# Designing a nanobody against a DUF1330 domain-containing protein

The target is a DUF1330 domain-containing protein from Actinobacillus ureae.

Target sequence: MPIHLRIIFIKSFYGVVKMKKSLAVILLGITAFAQAESVKPAYVIGETEVLDIDKLQPYRTKMPETLKPYGGRFLARGAEPIMVEGQASKWRVVIIGFDNLALAKEWYGSVAYSAIRPIRQSSTNSRVMIVEGLPAETK

Starting nanobody, numbered sequentially along the chain: QVQLQESGGGLVQPGGSLRLSCAASGSTSSIYVMGWYRQAPGKQRELVAAINTKGSTAYADSVKGRFTISRDNAKNTVYLQMNSLKPEDTAVYYCTAILRIGGRTYWGQGTQVTVSS

Co-folded model of the target and the binder:
């Protein structure tokens, strides 16, 4: 197969086969491997000291709804950290998982989240960061 | 860094209309979301409406269908058209400007809206 046909017919496993699922396993394996290498999750990590719990409530109520269009999932939400080393922290930790970095950035910059962000900023001391993770198949 | 100037507040009868304006000046290129919060006496400041540079909007449930937010990106100005005003809309209205990166929020000094007969 010419290289140009490989690019144009990424669906060509299915393409001659477009058609059929009986195309060579080798083509499927190459396509799957290449796509798996490019997929990296992303994590939003929030460290928060609550200054005014009553002011924070509207944010706590609305913030989970802002995640849904972007597939955001809580991985940790406010559990007190067990300090293993270093000085004790008073800050709560929130971790939100996303399927990729673009989704995490789109969520943080969405109008729905941005509109309520000032509530968190005025009721807490906090630090929020986005970290790209390793692909799921890095073992 | 970013300064916000509100205008258009005032006294209006129930059922009336007002249009608020807020112009941003200074380091405006990083502003992504502009919007309005309000605070009535004895109450917490609450979101009213917000709009991003692409025109996507969010509204508080209490104002949906009555208030319309719009923006002029060239002038860095946001507008709030308030129709069918009710006494419970009486508040100080604050303009906000929110950066995409860093999450910093800038606030105006507020403009009073009073709905009273």
């Amino acid at each position: 197969m010419p290289i140009h046909l490989r690019i144009i017919f990424i669906k060509s496993f299915y393409g001659v086969v477009k058609m059929k699922k009986s195309l060579a396993v080798i083509l499927l394996g190459i396509t799957a491997f290449a796509q798996a290498e490019s997929v990296k999750p992303a994590y939003v990590i929030g460290e928060t000291e609550v200054l005014d719990i009553d002011k924070l409530q509207p944010y706590r109520t609305k913030m989970p709804e802002t995640l849904k269009p972007y597939g955001g999932r809580f991985l940790a939400r406010g559990a007190e950290p067990i300090m293993v080393e270093g000085q004790a922290s008073k800050w709560r930790v929130v971790i939100i998982g996303f399927d990729n970095l673009a989704l995490a950035k789109e969520w943080y910059g969405s109008v729905a989240y941005s509109a309520i962000r000032p509530i968190r900023q005025s009721s807490t001391n906090s630090r929020v960061m986005i970290v790209e993770g390793l692909p799921a198949e890095t073992k | 860094q970013v300064q916000l100037q509100e205008s258009g507040g005032g006294l209006v009868q129930p059922g009336g209309s007002l249009r608020l304006s807020c112009a941003a000046s200074g380091s405006t290129s990083s502003i992504y979301v502009m919007g309005w919060y309000r605070q009535a006496p004895g109450k917490q400041r609450e979101l009213v409406a917000a709009i991003n540079t692409k025109g996507s909007t969010a509204y508080a449930d209490s104002v949906k269908g009555r208030f319309t937010i719009s923006r002029d990106n060239a002038k860095n100005t946001v507008y709030l058209q308030m129709n069918s005003l009710k006494p419970e809309d009486t508040a100080v209205y604050y303009c906000t400007a929110i950066l995409r990166i860093g999450g910093r929020t800038y606030w105006g000094q507020g403009t009073q809206v009073t709905v009273s007969s």

All structures and binding outcomes here are computed predictions, not measurements.

1. What is the expected effect of G102Y, in the binder's CDR3? Probably much weaker binding than the starting design, which remains the incumbent. G102 only grazes the target's Y108, and with tyrosine there the binder cannot be placed reliably. The loop may have trouble accommodating a large ring in place of a flexible glycine.

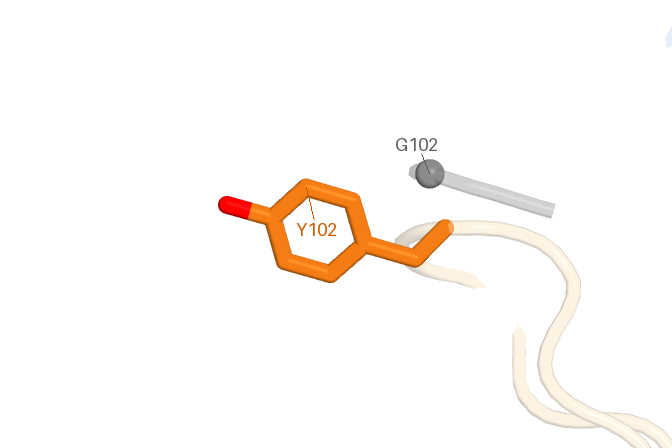
G102Y, with no target residue near enough to draw; close-ups show the old side chain in gray, the new in orange and target residues in blue. Only one of the repeated predictions is pictured each time, with dashes for its possible hydrogen bonds; only those that persist from model to model count as bonds in the text.

2. Does predicted binding survive Y32H, in CDR1? Yes, and it improves, making this variant the incumbent. Y32 hydrogen-bonds to the backbone of the target's G109. Histidine keeps that bond and also packs against G109, perhaps because its smaller ring fits more closely against a residue with no side chain.

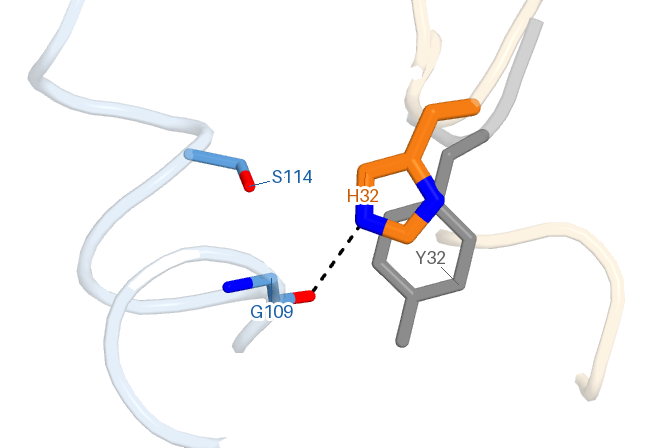
Y32H with target residues G109 and S114.

3. Is T105S, in CDR3, tolerated without loss of predicted affinity? Yes, with little change, and the incumbent stays. Like threonine, serine packs against the target's P118 and hydrogen-bonds to its Q121, so the methyl group seems dispensable. Elsewhere, the binder's N52 gains packing on target V111, while its Y37 loses packing on P118.

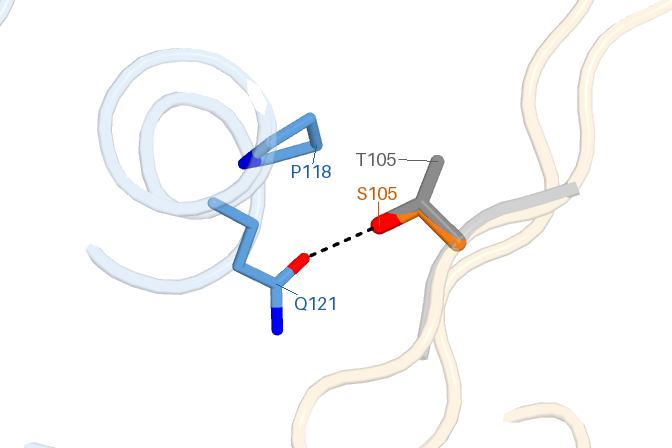
T105S with target residues P118 and Q121.

4. Does G102Y, now made alongside H32, outperform the incumbent? No, it is predicted to bind more weakly and is dropped. G102 has no stable target contact here, and tyrosine merely brushes the target's Y108 and Q121. The ring probably constrains CDR3 while offering little in return.

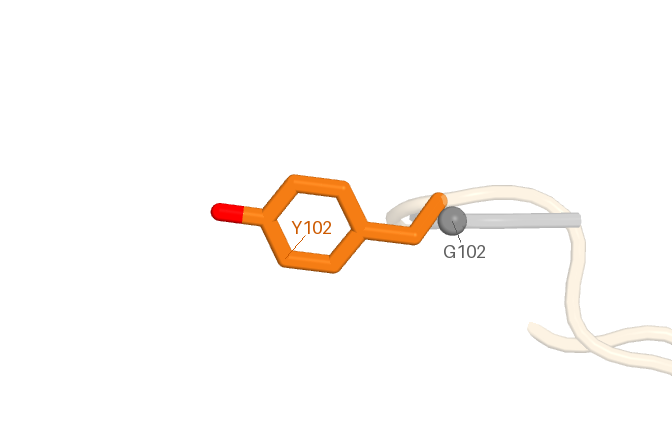
G102Y, with no target residue close enough to show.

5. Does H32T, in CDR1, impair binding? Yes, severely in the prediction, so H32 stays. Histidine both hydrogen-bonds to the target's G109 backbone and packs against that residue, whereas threonine hardly reaches it. Though polar, threonine appears too short for a bond that both tyrosine and histidine can make.

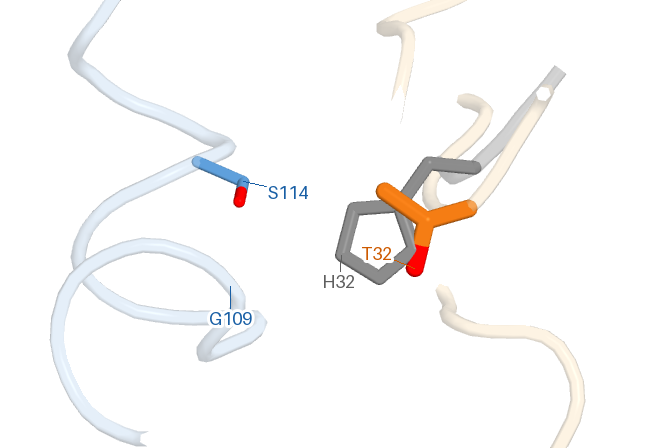
H32T with target residues G109 and S114.

6. True or false: I101V, in CDR3, makes the nanobody a weaker binder. False; predicted binding barely shifts, and the incumbent stands. Neither isoleucine nor valine holds a steady contact with the target, so removing one carbon presumably takes nothing from the interface.

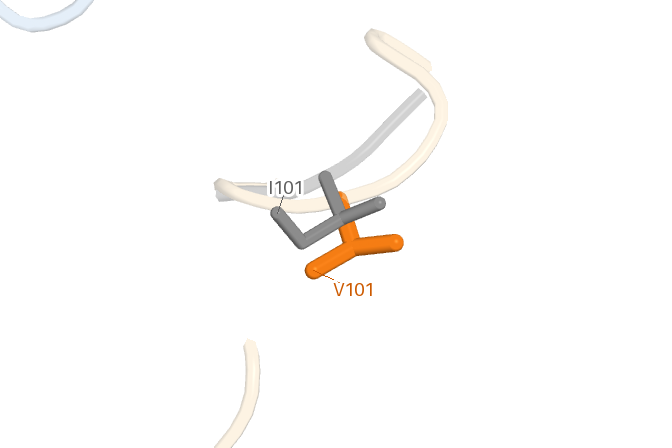
I101V, with no target residue within drawing range.

7. What is the expected outcome of R104S, in CDR3? Probably unchanged binding, so R104 stays. Arginine skims the target's Q121, and serine skims Q121 and R117, suggesting that the positive charge matters little. The binder's V33 gains packing on target V111 and its G103 backbone gains a hydrogen bond to target R117, while its Y37 loses packing on target P118.

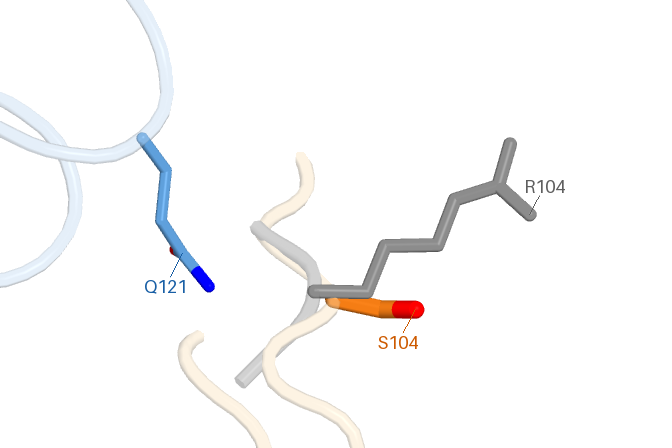
R104S with target residue Q121.

8. Does predicted binding survive G103W, in CDR3? No, it weakens sharply, and the replacement is discarded. The G103 backbone hydrogen-bonds to the target's Q121, but the tryptophan variant has no dependable binding position. A bulky double ring may crowd the place where this loop meets the target.

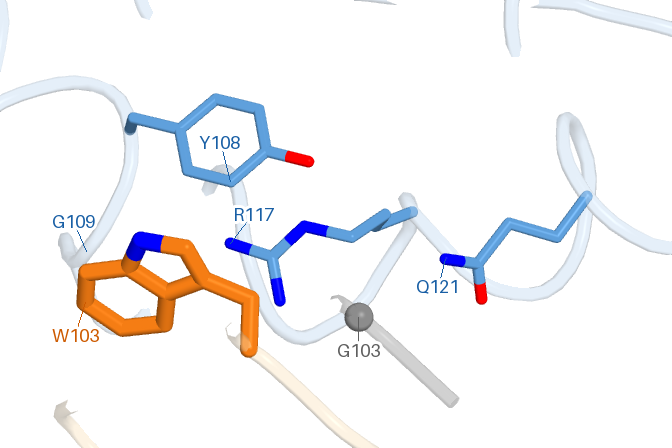
G103W with target residues Y108, G109, R117 and Q121.

9. Is I51W, in CDR2, tolerated without loss of predicted affinity? No, the loss is large, and I51 stays. Isoleucine makes only glancing contact with the target's V111, yet tryptophan leaves the arrangement of the complex uncertain. So slight a contact cannot explain this; the extra bulk may disturb the nanobody's own structure.

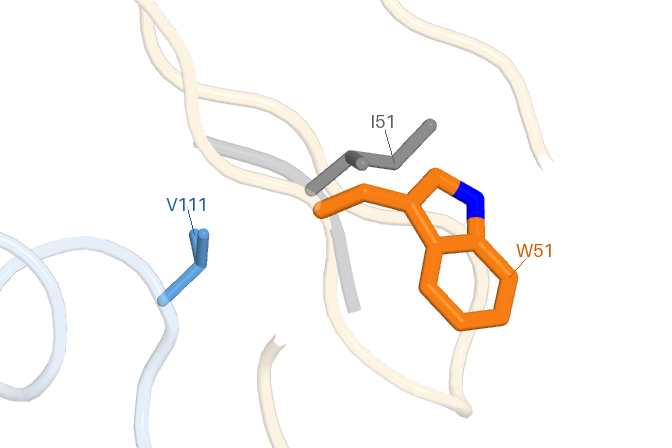
I51W with target residue V111.

10. Does G103E, in CDR3, outperform the incumbent? No, predicted binding is on par, and G103 stays. The backbone hydrogen bond at this position switches from the target's Q121 to its R117. The binder's I101 gains packing on target Y108 and G109, but three of its residues let go: I98 of target P118, L99 of R117 and T105 of its hydrogen bond to Q121. Glycine thus seems inessential, with the loop adjusting to glutamate as it apparently cannot to tryptophan.

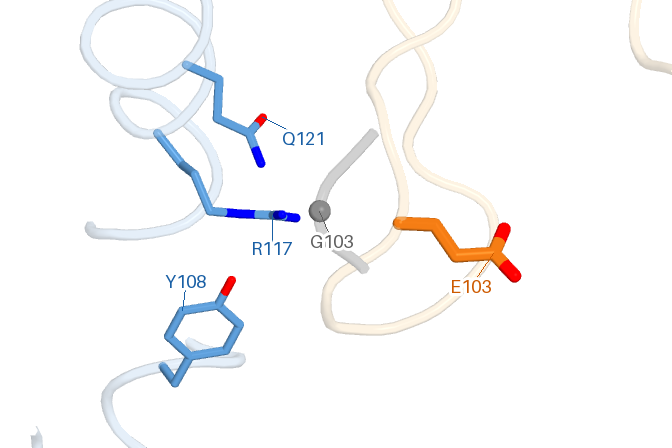
G103E with target residues Y108, R117 and Q121.

11. Does I98V, in CDR3, impair binding? Yes, predicted binding falls, and I98 is retained. Both side chains pack against the target's P118, so the contacts alone do not explain the drop. The shorter valine may cover proline's nonpolar ring less fully.

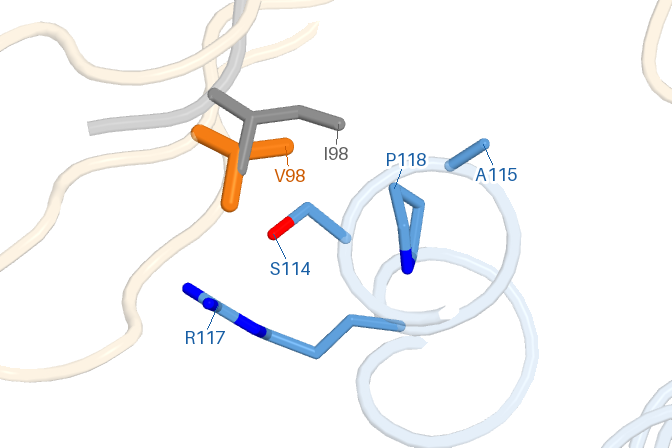
I98V with target residues S114, A115, R117 and P118.

12. True or false: V33L, in CDR1, makes the nanobody a weaker binder. True, as predicted, and the variant is set aside. Valine packs against the target's S114, while leucine also reaches V111 and A115. The binder's N52 and I101 gain packing on target V111 and Y108 respectively, but its G103 backbone loses the hydrogen bond to target Q121. More contact need not mean a better fit: leucine may nudge the binder out of position.

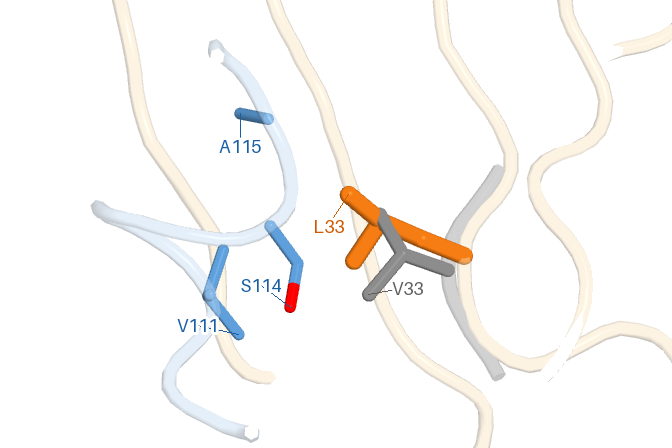
V33L with target residues V111, S114 and A115.

13. What is the expected outcome of N52D, in CDR2? Probably improved binding, and this variant, which also carries H32, becomes the incumbent. Asparagine lies at the edge of contact with the target's V111, whereas aspartate packs against it. The two are similar in size and no salt bridge appears, so why the charge helps is unclear; it may settle CDR2 closer to the target.

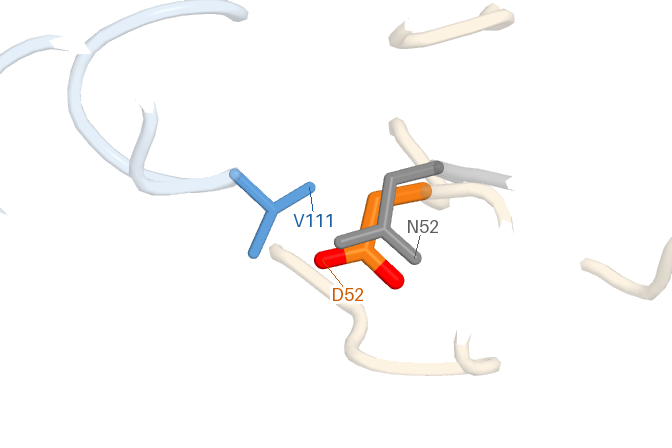
N52D with target residue V111.

14. Does predicted binding survive R100K, in CDR3? Yes, essentially intact, and the incumbent stays. Arginine and lysine both make only marginal contact with the target's Y108 and R117. Exchanging one long, positive side chain for another presumably matters little at the fringe of the interface.

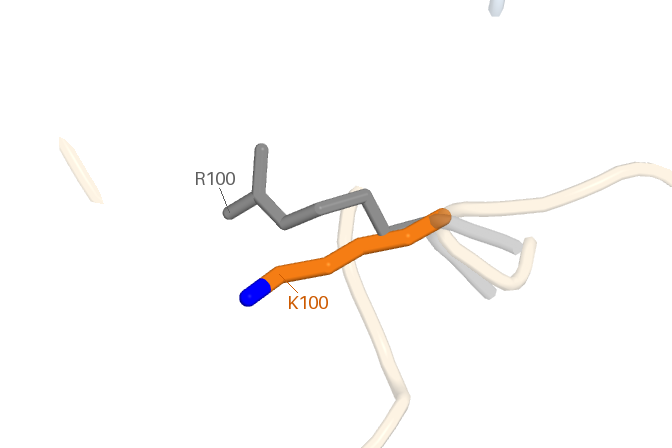
R100K, with no target residue near enough to appear.

15. Is T57I, in CDR2, tolerated without loss of predicted affinity? Yes, but with no clear gain, so T57 stays. Both residues just brush the target's V111, although the binder's neighboring A58 now packs against it. The added nonpolar surface seems too peripheral to help.

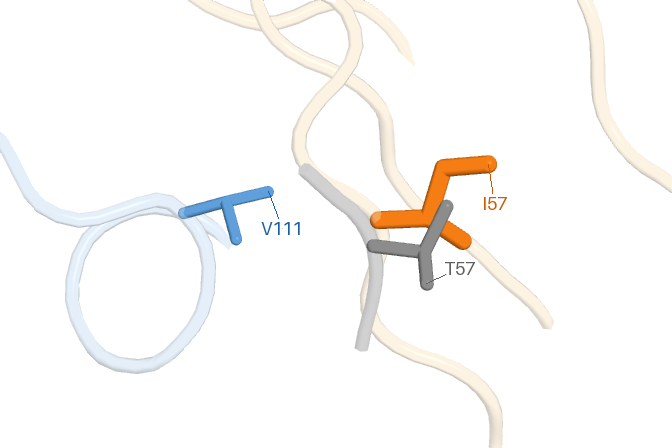
T57I with target residue V111.

16. Does I51E, in CDR2, outperform the incumbent? No, it is predicted to bind about equally well and is not adopted. Glutamate, like isoleucine, scarcely meets the target's V111. That a charge is tolerated suggests that tryptophan's problem here is size or shape.

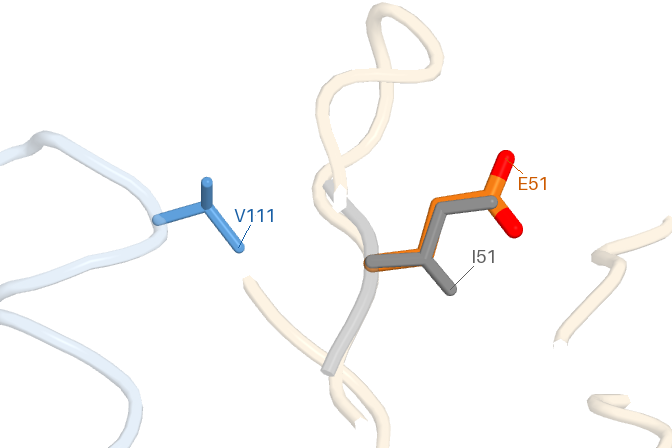
I51E with target residue V111.

17. Does L99I, in CDR3, impair binding? No, predicted binding is left intact, and the incumbent stands. Both residues hydrogen-bond to the target's R117 through their backbone, which likely explains why side-chain branching matters little. The binder's A58 also gains packing on target V111, without evident benefit.

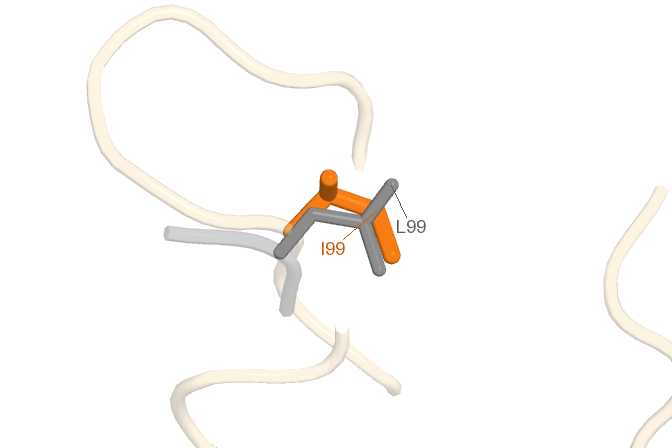
L99I, with no target residue close enough to draw.

18. True or false: T105V, in CDR3, makes the nanobody a weaker binder. False; it is predicted to bind more strongly and becomes the incumbent. In the design carrying H32 and D52, threonine packs against the target's P118 without its earlier hydrogen bond to Q121. Valine keeps the packing and swaps the hydroxyl for a methyl, which plausibly suits the proline ring better. The gain comes even though the binder's Q44 loses its hydrogen bond to the backbone of target D54.

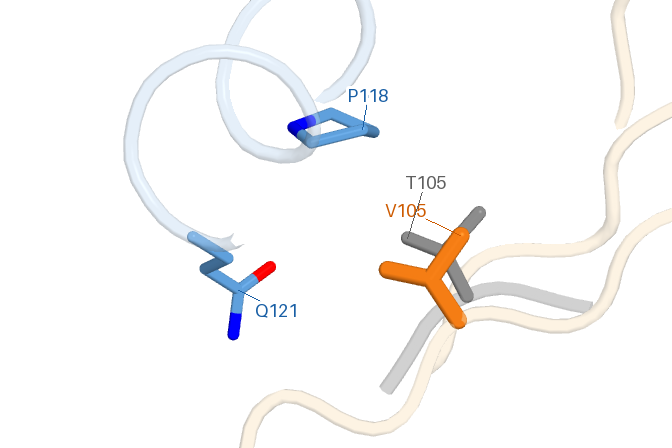
T105V with target residues P118 and Q121.

The best design combines Y32H, N52D and T105V. It has a confidently modelled interface and is predicted to bind far better than the starting nanobody.

Final sequence: QVQLQESGGGLVQPGGSLRLSCAASGSTSSIHVMGWYRQAPGKQRELVAAIDTKGSTAYADSVKGRFTISRDNAKNTVYLQMNSLKPEDTAVYYCTAILRIGGRVYWGQGTQVTVSS

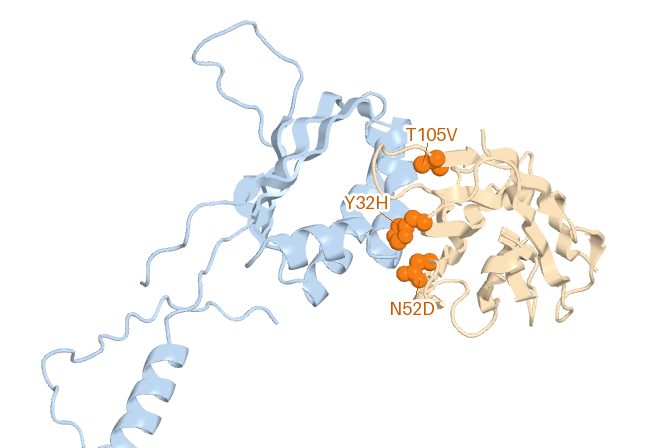
The final complex, with the target in pale blue, the binder in pale orange and the side chains that differ from the start as orange spheres.

The predictions favor a binder that fits closely along the target's largely helical stretch from Y108 to Q121. Target P118 is covered by the binder's I98, V105 and W107, with isoleucine preferred to valine at 98 and valine to threonine at 105. Target G109 favors a ring at binder position 32 that can hydrogen-bond to its backbone, histidine above tyrosine. Target V111 is met by the binder's compact V33, D52, S56 and A58, with aspartate preferred to asparagine at 52; V33 also packs against target S114.

The binder's L47 and A50 rest on target A115, while its Y37 hydrogen-bonds to the A115 backbone and packs against target I119. Its Q44 engages target K55. These positions were not varied, so their preferences are untested. The backbones of binder L99 and G103 hold target R117 and Q121, and the replacements tried at binder positions 57, 99, 100, 101 and 104 make little predicted difference.

The predictions argue against large aromatic side chains at binder positions 51, 102 and 103, against shortening 32 to threonine or 98 to valine, and against enlarging 33 to leucine.